# Reading a nanobody interface on a YwqK family antitoxin

The surface this nanobody covers is a stretch of β-strands and neighboring loops, where aromatic and aliphatic side chains sit among many lysines. It belongs to a YwqK family antitoxin, part of a toxin-antitoxin system from a Bacteroidia bacterium, and the sequence may represent just one domain.

Target: MHKILSISFLVLFALSANTHAQTFKVFKGDTINRTDADGEKQGEWRKYYKSDNLFTAGKFIDDVAIGDWKTYYESGEVSGTVTYSNNAKKIKQTSYYKSGEVKAKGNYIELKKDSLWTYYKPGNTLASIETYKLGEAHGPWKVYYANGQISLEEFYVEGDRQGAAFEYFKDGTKKSASNYVNDKLNGVFILYHTNGSIWKKGVYKSGLKQGVWVNHNLKGQKESEQVFKDGFPVEEPLNE

Starting nanobody: EVQLVESGGGLVQAGGSLRLSCVASGIEIDQLILAWYRQPPGNERDWVATIFDSRIRYADSVKGRFTVSRDNAKNTLYLQMNSLEPEDTATYYCWDIMLLIWGQGTLVTVSS

The predicted pose of the binder on its target:
């Protein structure tokens, strides 16, 4: 916990009515929170909650945040580390729970999430793995149950689901297997019973059920079937 | 502790405008890196815009229609939404990047 004893200085030029002066504070003999005569932030900066507890600290050059910054919960624990690079166009972030366990990590490019993002629940358990390209979902996405088993995996291209996707029950057995083209179900689709046997199987085309759909009981035996054409059930099975 | 509270949502006709507010407490709003996100019904949260110091970045889907601004005296972030379309229907959230704190959200419904 930081209580900051600070002394603020306003440097005034004695020979003119000059209202443009740099500002700064002194902390333990060092100059901090400097704004130069051009109004740009320079050097070591500290920012505070309204309680005067430290929120974040790091450096500026010409109003651009540079290098490593630490952030803090109001209670004083480190809440994150942020590293600025490429003229603050790239931000590498790791965030923490108050326990010190990682909460999230990933990158921003131009203030947009980019590449791999990893999220955790308390107890150091994965919550999700998410891949971005300049703020859009792009690449693999995985979601996890609290017990550490994967619950969902999908793949994205430019914000749209593409290719195979799987859901899982908490015991790790498959719940569904599906296929996407441009965010629409397209191809083989399977739902499973909790015992791992197939419950429903059929095909989607452009988000619509197509062809023969078969239902199975818990013993894996065919129970019924229904033929679909462009999402609508038909009275007769396909003859070919 | 730090809190973010959104307001200003509601029902609006296509082509209309709304201004959303996000009020911060516990910290001066200009010390945060803040973003607007939206969650369409039944979908994941989508990024809308981010503000950091003097830099603002927008999602391609809202560029030219949405504007972010900040009023430090009121400790408030704004999202001005113009030329609204039905696909803009969502719950809009204010989010702090550094602490990963969400507001409660405010619902915007755009009808045709």
């Amino acid at each position: 916990m930081h209580k900051i004893l600070s002394i603020s200085f306003l440097v005034l030029f004695a020979l003119s009515a000059n209202t443009h002066a740099q500002t700064f504070k002194v902390f333990k003999g060092d100059t901090i929170n400097r704004t130069d005569a051009d109004g740009e932030k320079q050097g070591e900066w500290r920012k505070y909650y309204k309680s005067d507890n430290l929120f974040t600290a790091g450096k500026f050059i010409d109003d651009v945040a540079i290098g490593d910054w630490k952030t803090y919960y109001e209670s004083g624990e480190v809440s994150g580390t942020v590293t600025y690079s490429n003229n603050a166009k790239k931000i590498k972030q790791t965030s923490y729970y108050k326990s010190g366990e990682v909460k999230a990590k990933g990158n921003y490019i131009e203030l947009k999430k980019d590449s791999l993002w990893t999220y955790y629940k308390p107890g150091n358990t994965l919550a999700s793995i998410e891949t971005y390209k300049l703020g859009e979902a792009h690449g693999p996405w995985k979601v996890y149950y609290a017990n550490g088993q994967i619950s969902l995996e999908e793949f994205y291209v430019e914000g749209d689901r593409q290719g195979a996707a799987f859901e899982y029950f908490k015991d790790g057995t498959k719940k569904s297997a599906s296929n996407y083209v441009n965010d629409k179900l397209n191809g083989v689709f399977i739902l499973y019973h909790t015992n791992g046997s197939i419950w429903k199987k059929g095909v989607y085309k452009s988000g619509l059920k197509q062809g023969v759909w078969v239902n199975h009981n818990l013993k894996g035996q065919k129970e019924s079937e229904q033929v679909f054409k462009d999402g609508f059930p038909v009275e007769e099975p396909l003859n070919e | 502790e730090v809190q973010l509270v959104e307001s200003g949502g509601g029902l609006v006709q296509a082509g209309g405008s709304l201004r959303l507010s996000c009020v911060a407490s516990g910290i001066e709003i200009d010390q945060l890196i803040l973003a607007w996100y939206r969650q369409p019904p039944g979908n994941e949260r989508d990024w809308v815009a981010t503000i950091f110091d003097s830099r603002i970045r927008y999602a391609d889907s809202v560029k030219g229609r949405f504007t972010v601004s900040r009023d430090n005296a009121k400790n408030t972030l704004y999202l001005q939404m113009n030329s609204l379309e039905p696909e803009d229907t969502a719950t809009y959230y204010c989010w702090d990047i550094m602490l990963l704190i969400w507001g409660q959200g405010t619902l915007v419904t755009v009808s045709s």

Residues are numbered sequentially along each chain, with no antibody numbering scheme. Every structure here is computed, and every statement about binding comes from a prediction rather than a measurement.

At the start, the binder's CDR1 lies by the target's Lys47, Tyr49 and Phe55, while CDR2 meets Tyr84 and the loop around Leu111. CDR3 stretches across the strands from Phe55 to Tyr108.

## Trial 1: Position 27 in CDR1

When aspartate is introduced in place of Ile27, predicted binding is greatly weakened. The isoleucine packs against the target's Tyr49 and Phe55, whereas the variant cannot be placed on the target with confidence. A small, charged side chain is probably a poor partner for those aromatic rings. The starting design stays.

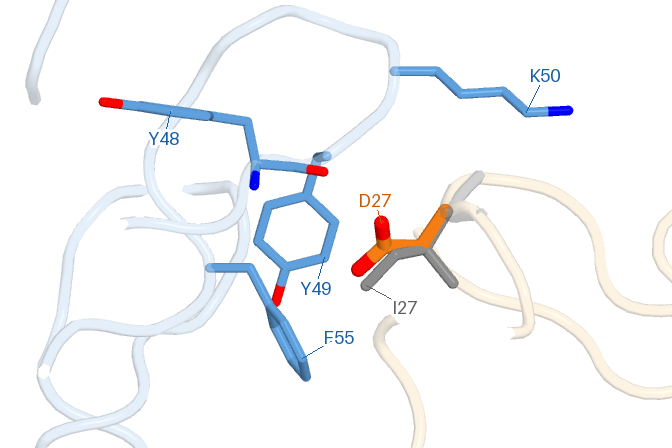
Aspartate in place of Ile27, overlaid on the earlier design's pose near the target's Tyr49 and Phe55, with the old side chain gray, the new one orange and target residues blue. Each close-up shows one of several predicted models, with close polar atoms joined by dashes; the discussion ignores those that don't recur across predictions.

## Trial 2: Position 27 again

One would expect the variant with glutamate in place of Ile27 to bind far more weakly than the starting design. Again no reliable pose emerges. Extra length does not rescue the acid, which suggests that the target's Tyr49 and Phe55 need a nonpolar neighbor. Ile27 remains.

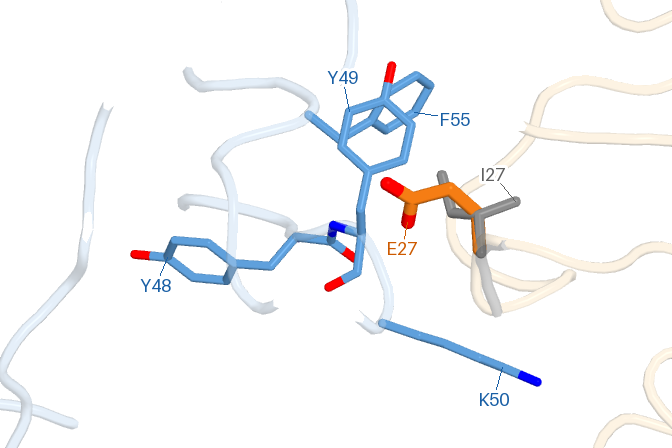
Glutamate in place of Ile27, overlaid on the earlier design's pose beside the target's Tyr49 and Phe55.

## Trial 3: Position 55 in CDR2

Where threonine stands in place of Arg55, predicted affinity is preserved. The arginine hydrogen-bonds to the backbone of the target's Ala88 and rests against Ala88 and Leu111, while the shorter threonine only grazes Leu111. Those contacts apparently add little, but with nothing gained, the arginine stays.

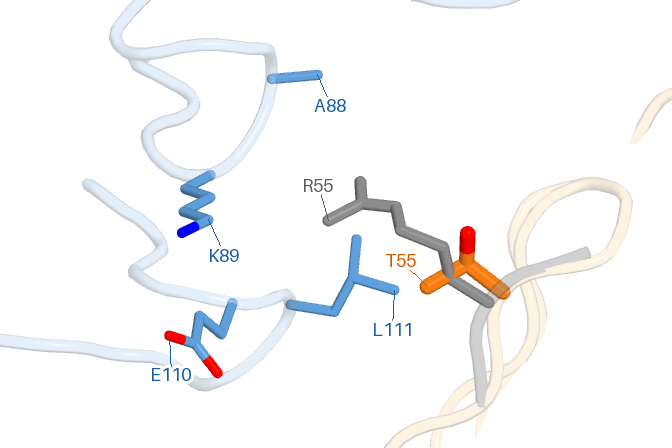
Threonine in place of Arg55, with the target's Ala88, Lys89, Glu110 and Leu111.

## Trial 4: Position 31 in CDR1

With tryptophan in place of Gln31, modelled binding improves. The glutamine lies against the target's Lys47 and hydrogen-bonds to the backbone of Tyr48. Tryptophan gives up that bond and packs against both residues. Elsewhere, the binder's Thr50 loses its hydrogen bond to the backbone of the target's Leu111.

Lysine has a long hydrocarbon stem beneath its charge, and a broad indole ring can cover it well. That packing plausibly outweighs the lost bonds, and the variant becomes the best design so far.

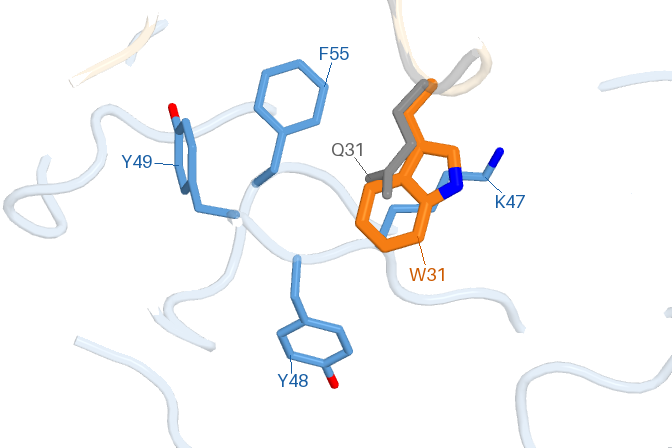
Tryptophan in place of Gln31, among the target's Lys47, Tyr48, Tyr49 and Phe55.

## Trial 5: Position 58 in CDR2

Aspartate in place of Tyr58 is expected to bind more weakly than the best design so far. The tyrosine just brushes the target's Lys112, and the aspartate finds no lasting partner. Meanwhile, the binder's Glu28 gains a salt bridge with the target's Lys47, and its Trp31 gains packing on the target's Trp45 and Trp69. These contacts do not explain the decline. The change is dropped.

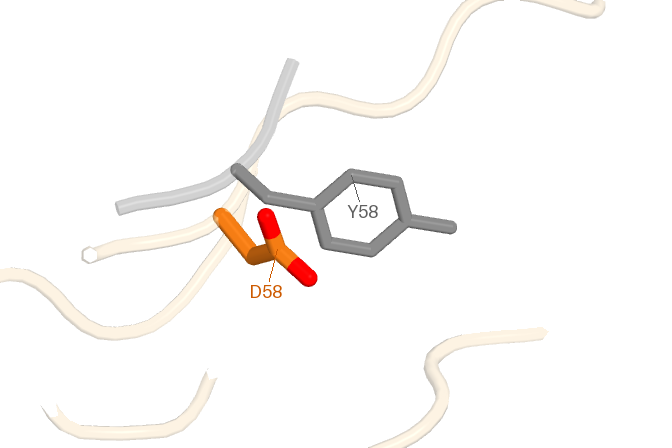
Aspartate in place of Tyr58, with no target residue near enough to draw.

## Trial 6: Position 97 in CDR3

Where methionine goes in place of Ile97, predicted affinity climbs. Both residues pack on the target's Tyr108 and make a backbone hydrogen bond to Gln93, but methionine also reaches Ile91. Its longer, unbranched chain seems to fit this hydrophobic patch better, even though the binder's Trp95 loses contact with the target's Tyr108. Met97 is carried forward.

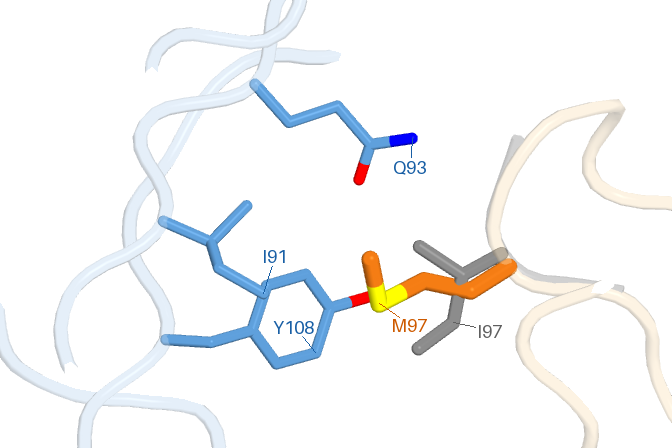
Methionine in place of Ile97, with the target's Ile91, Gln93 and Tyr108.

## Trial 7: Position 100 in CDR3

When glutamine is put in place of Leu100, predicted binding is essentially unchanged. Leucine leans on the target's Ser95 and Lys103. Glutamine instead hydrogen-bonds to the target's Gln93 and Tyr108, and the binder's Trp95 regains its packing on that tyrosine. Polar contacts appear to be an even trade for nonpolar ones here, and Leu100 stays.

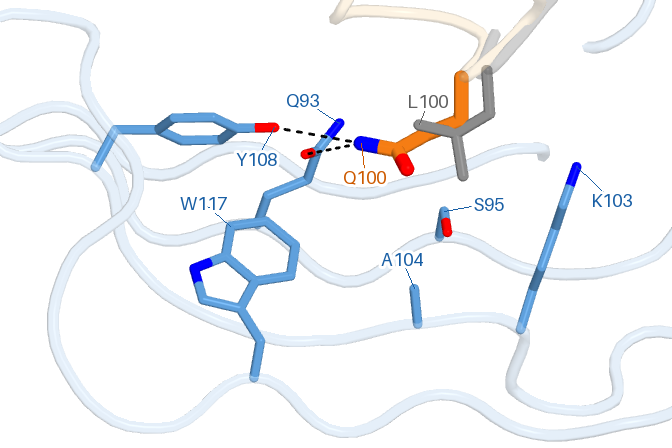
Glutamine in place of Leu100, near the target's Gln93, Ser95, Lys103 and Tyr108.

## Trial 8: Position 32 in CDR1

One would expect methionine in place of Leu32 to bind about as tightly as the best design so far. It keeps leucine's contact with the target's Phe55 and extends to Lys47. That lysine also picks up packing from the binder's Ile27, a backbone hydrogen bond from Glu28 and a salt bridge from Asp30. A busier interface is not necessarily a better one, perhaps because exposed polar groups are already well served by water. Leu32 is retained.

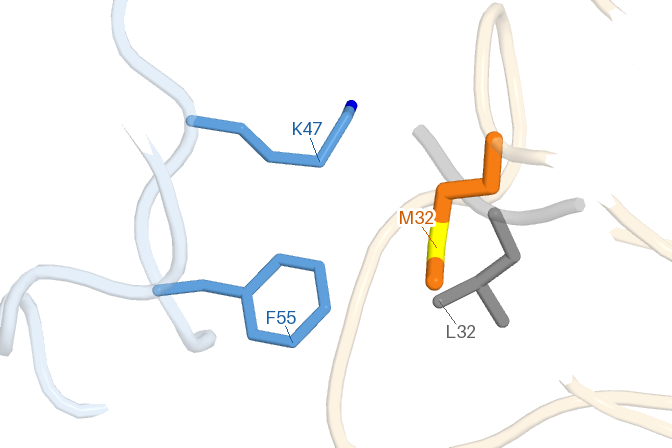
Methionine in place of Leu32, beside the target's Lys47 and Phe55.

## Trial 9: Positions 55, 57 and 99

Where glycine goes in place of Arg55, lysine in place of Arg57 and valine in place of Leu99, predicted affinity falls sharply. Beforehand, Arg55 bonds to the backbone of the target's Ala88, Arg57 forms a salt bridge with Glu110 and touches Leu111, and Leu99 packs on Phe55. Afterward, there is no trustworthy pose to inspect.

Glycine might loosen CDR2, and valine might fall short of the target's aromatic ring, but no single change can be blamed. All three are discarded.

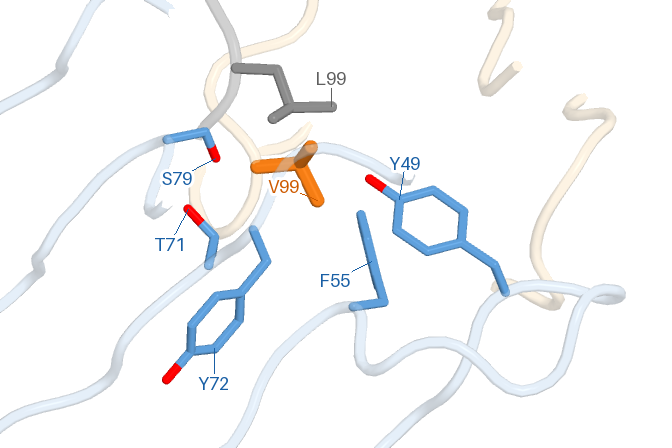
Valine in place of Leu99, with the target's Tyr49, Phe55, Thr71, Tyr72 and Ser79.

## Trial 10: Position 52 in CDR2

When glutamine is introduced in place of Phe52, computed binding improves. The phenylalanine packs against the target's Tyr84, Ile91 and Leu111. Glutamine keeps the Leu111 contact, lets go of Ile91 and hydrogen-bonds to Tyr84. A tyrosine offers a hydroxyl as well as a ring, and a flexible amide may suit this one better than another aromatic does. Gln52 joins the best design so far.

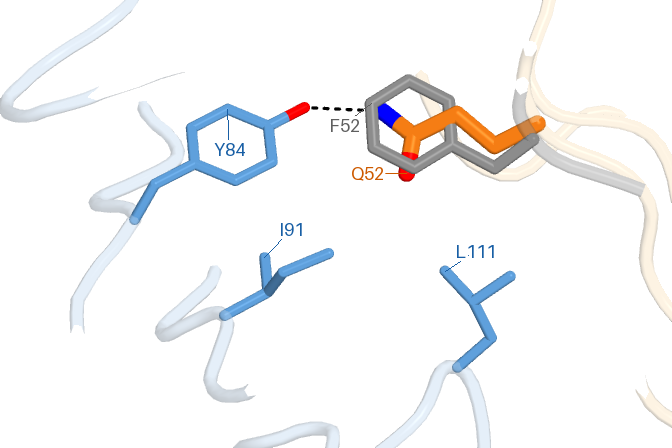
Glutamine in place of Phe52, facing the target's Tyr84, Ile91 and Leu111.

## Trial 11: Position 57 in CDR2

The variant with serine in place of Arg57 is expected to bind about as tightly as the best design so far. Arginine lies along the target's Glu110 and Leu111 and forms a salt bridge with the glutamate. Serine hydrogen-bonds to the backbone of Glu110 and touches Lys112, while the binder's Met98 loses contact with the target's Thr56. The salt bridge looks replaceable, but the change is not adopted here.

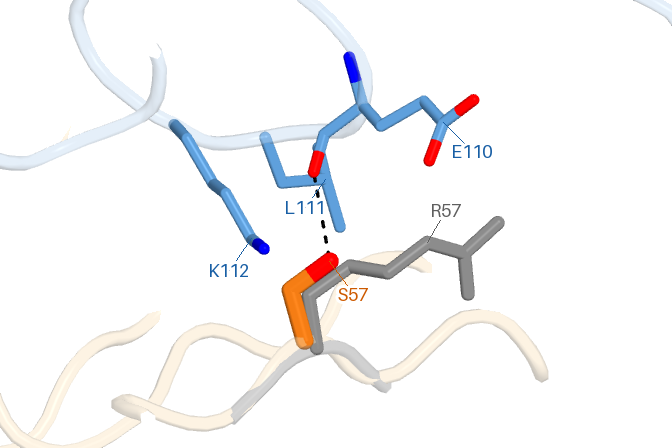
Serine in place of Arg57, beside the target's Glu110, Leu111 and Lys112.

## Trial 12: Position 52 again

Where tyrosine stands in place of Gln52, modelled affinity slips. The ring packs on the target's Tyr84 and Leu111, but despite its hydroxyl it does not reproduce glutamine's hydrogen bond. The binder's Arg55 also loses its packing on the target's Leu111. Glutamine now comes out ahead of both aromatics, suggesting that a well-placed polar group matters more here than bulk. Gln52 stays.

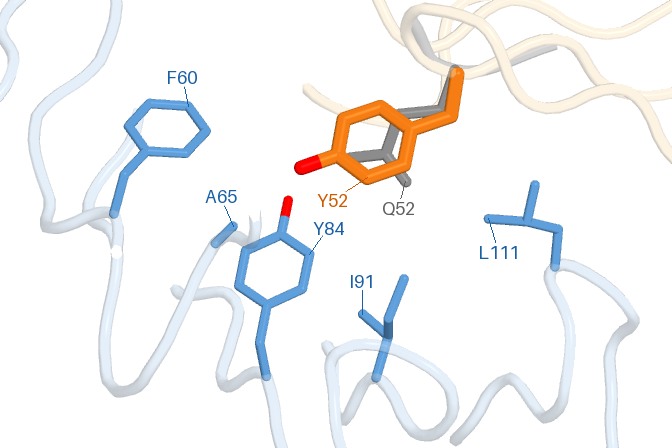
Tyrosine in place of Gln52, near the target's Phe60, Tyr84, Ile91 and Leu111.

## Trial 13: Positions 29, 30 and 57

With valine in place of Ile29, glutamate in place of Asp30 and serine in place of Arg57, predicted binding improves. Neither CDR1 position holds a steady contact with the target, before or after. Ser57 again exchanges the salt bridge for a hydrogen bond to the backbone of the target's Glu110 and a contact with Lys112.

Serine alone makes little predicted difference on this same design, so the gain seems to need one or both CDR1 changes, possibly in combination with it. The contacts do not reveal why. All three are carried forward.

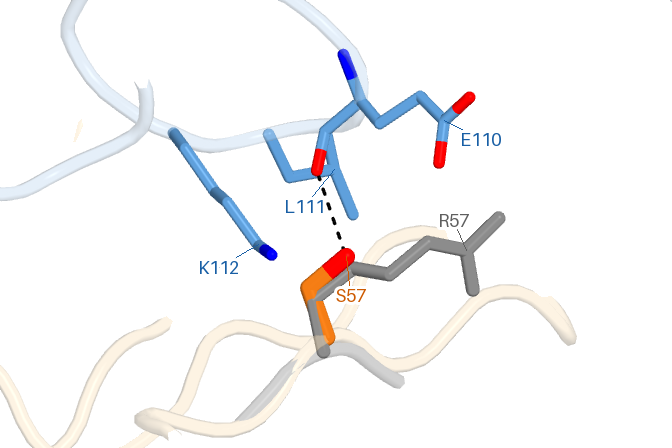
Serine in place of Arg57, with the target's Glu110, Leu111 and Lys112.

## Trial 14: Position 58 again

One would expect aspartate in place of Tyr58, this time, to bind about as tightly as the best design so far. Either side chain only skims the target's Lys112. Set beside trial 5, this suggests that the effect of a peripheral change depends on the rest of the binder. Tyr58 remains.

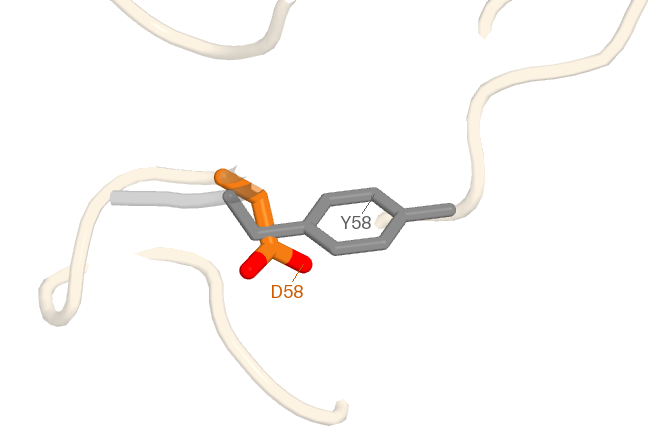
Aspartate in place of Tyr58, with no target residue within drawing range.

## Trial 15: Position 98 in CDR3

Where leucine is put in place of Met98, predicted affinity holds. Methionine spans the target's Phe55, Thr56 and Thr71, while leucine keeps only Phe55. The aromatic contact may be the one that counts, with the threonines adding little. Met98 stays.

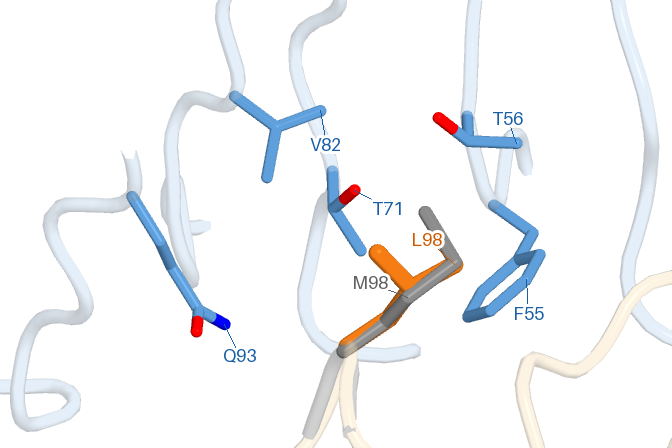
Leucine in place of Met98, near the target's Phe55, Thr56 and Thr71.

## Trial 16: Positions 31, 33 and 98

When lysine is introduced in place of Trp31, tryptophan in place of Ile33 and tyrosine in place of Met98, predicted binding is weakened. Trp31 by now packs on the target's Lys47 and Phe55. Lysine keeps Lys47, loses Phe55 and hydrogen-bonds to the backbone of Tyr48. Ile33 scarcely reaches the target's Tyr84, whereas Trp33 packs against Val82, Ile91, Tyr108 and Leu111. Tyr98 retains the target's Phe55 and Thr71 but swaps Thr56 for Val82.

Elsewhere, the binder's Glu28 meets the target's Lys50, its Asp53 forms a salt bridge with Lys47, and its Met97 loses Ile91. Placing lysine beside lysine could be costly, and the new rings could crowd Met97, but the effects cannot be separated. None of these changes is kept.

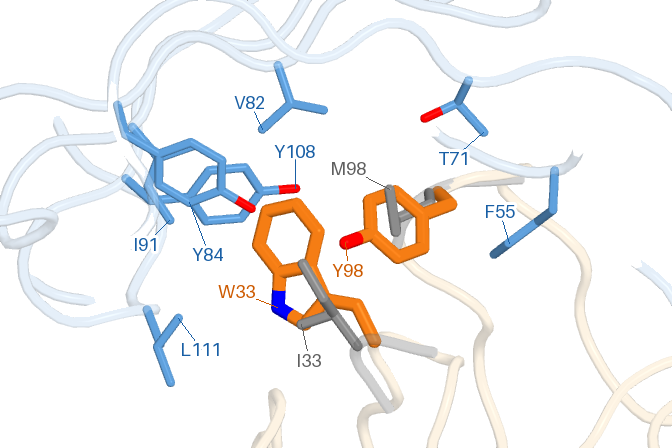
Tyrosine in place of Met98 and tryptophan in place of Ile33, with the target's Phe55, Thr71, Val82, Ile91, Tyr108 and Leu111.

## The best design

The overall best comes from trial 13 and carries Val29, Glu30, Trp31, Gln52, Ser57 and Met97. It is predicted to bind far better than the starting nanobody, with a confidently modelled interface.

Final nanobody: EVQLVESGGGLVQAGGSLRLSCVASGIEVEWLILAWYRQPPGNERDWVATIQDSRISYADSVKGRFTVSRDNAKNTLYLQMNSLEPEDTATYYCWDMMLLIWGQGTLVTVSS

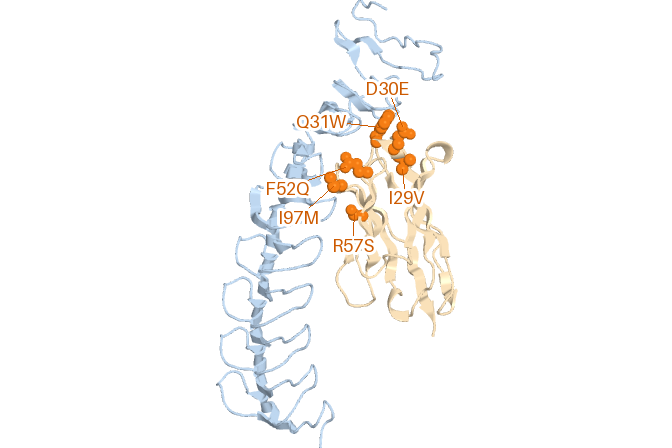
The whole final complex, with the target pale blue, the binder pale orange and side chains that differ from the start as orange spheres.

## What this target wants

The predictions favor nonpolar cover for the target's Tyr49, Phe55 and the stem of Lys47. The binder supplies it with Ile27 and a large aromatic at 31, backed by Leu32, Met98 and Leu99. Methionine also serves at 32, and leucine at 98. At 97, they favor a long, flexible hydrophobic side chain that reaches the target's Ile91 and Tyr108 while its backbone bonds to Gln93. At 52, they favor glutamine, which hydrogen-bonds to the target's Tyr84.

Binder positions 55, 57 and 100 look more forgiving, each accepting a neutral polar replacement. Val29 and Glu30 are best kept together with Ser57, since their predicted benefit appears as a set.

The predictions argue most clearly against an acid at 27, and also against an aromatic ring at 52. Aspartate at 58 offers no gain, and the combinations in trials 9 and 16 are best avoided. Extra contacts alone are no reason to keep a change, since several variants add them without any rise in predicted affinity.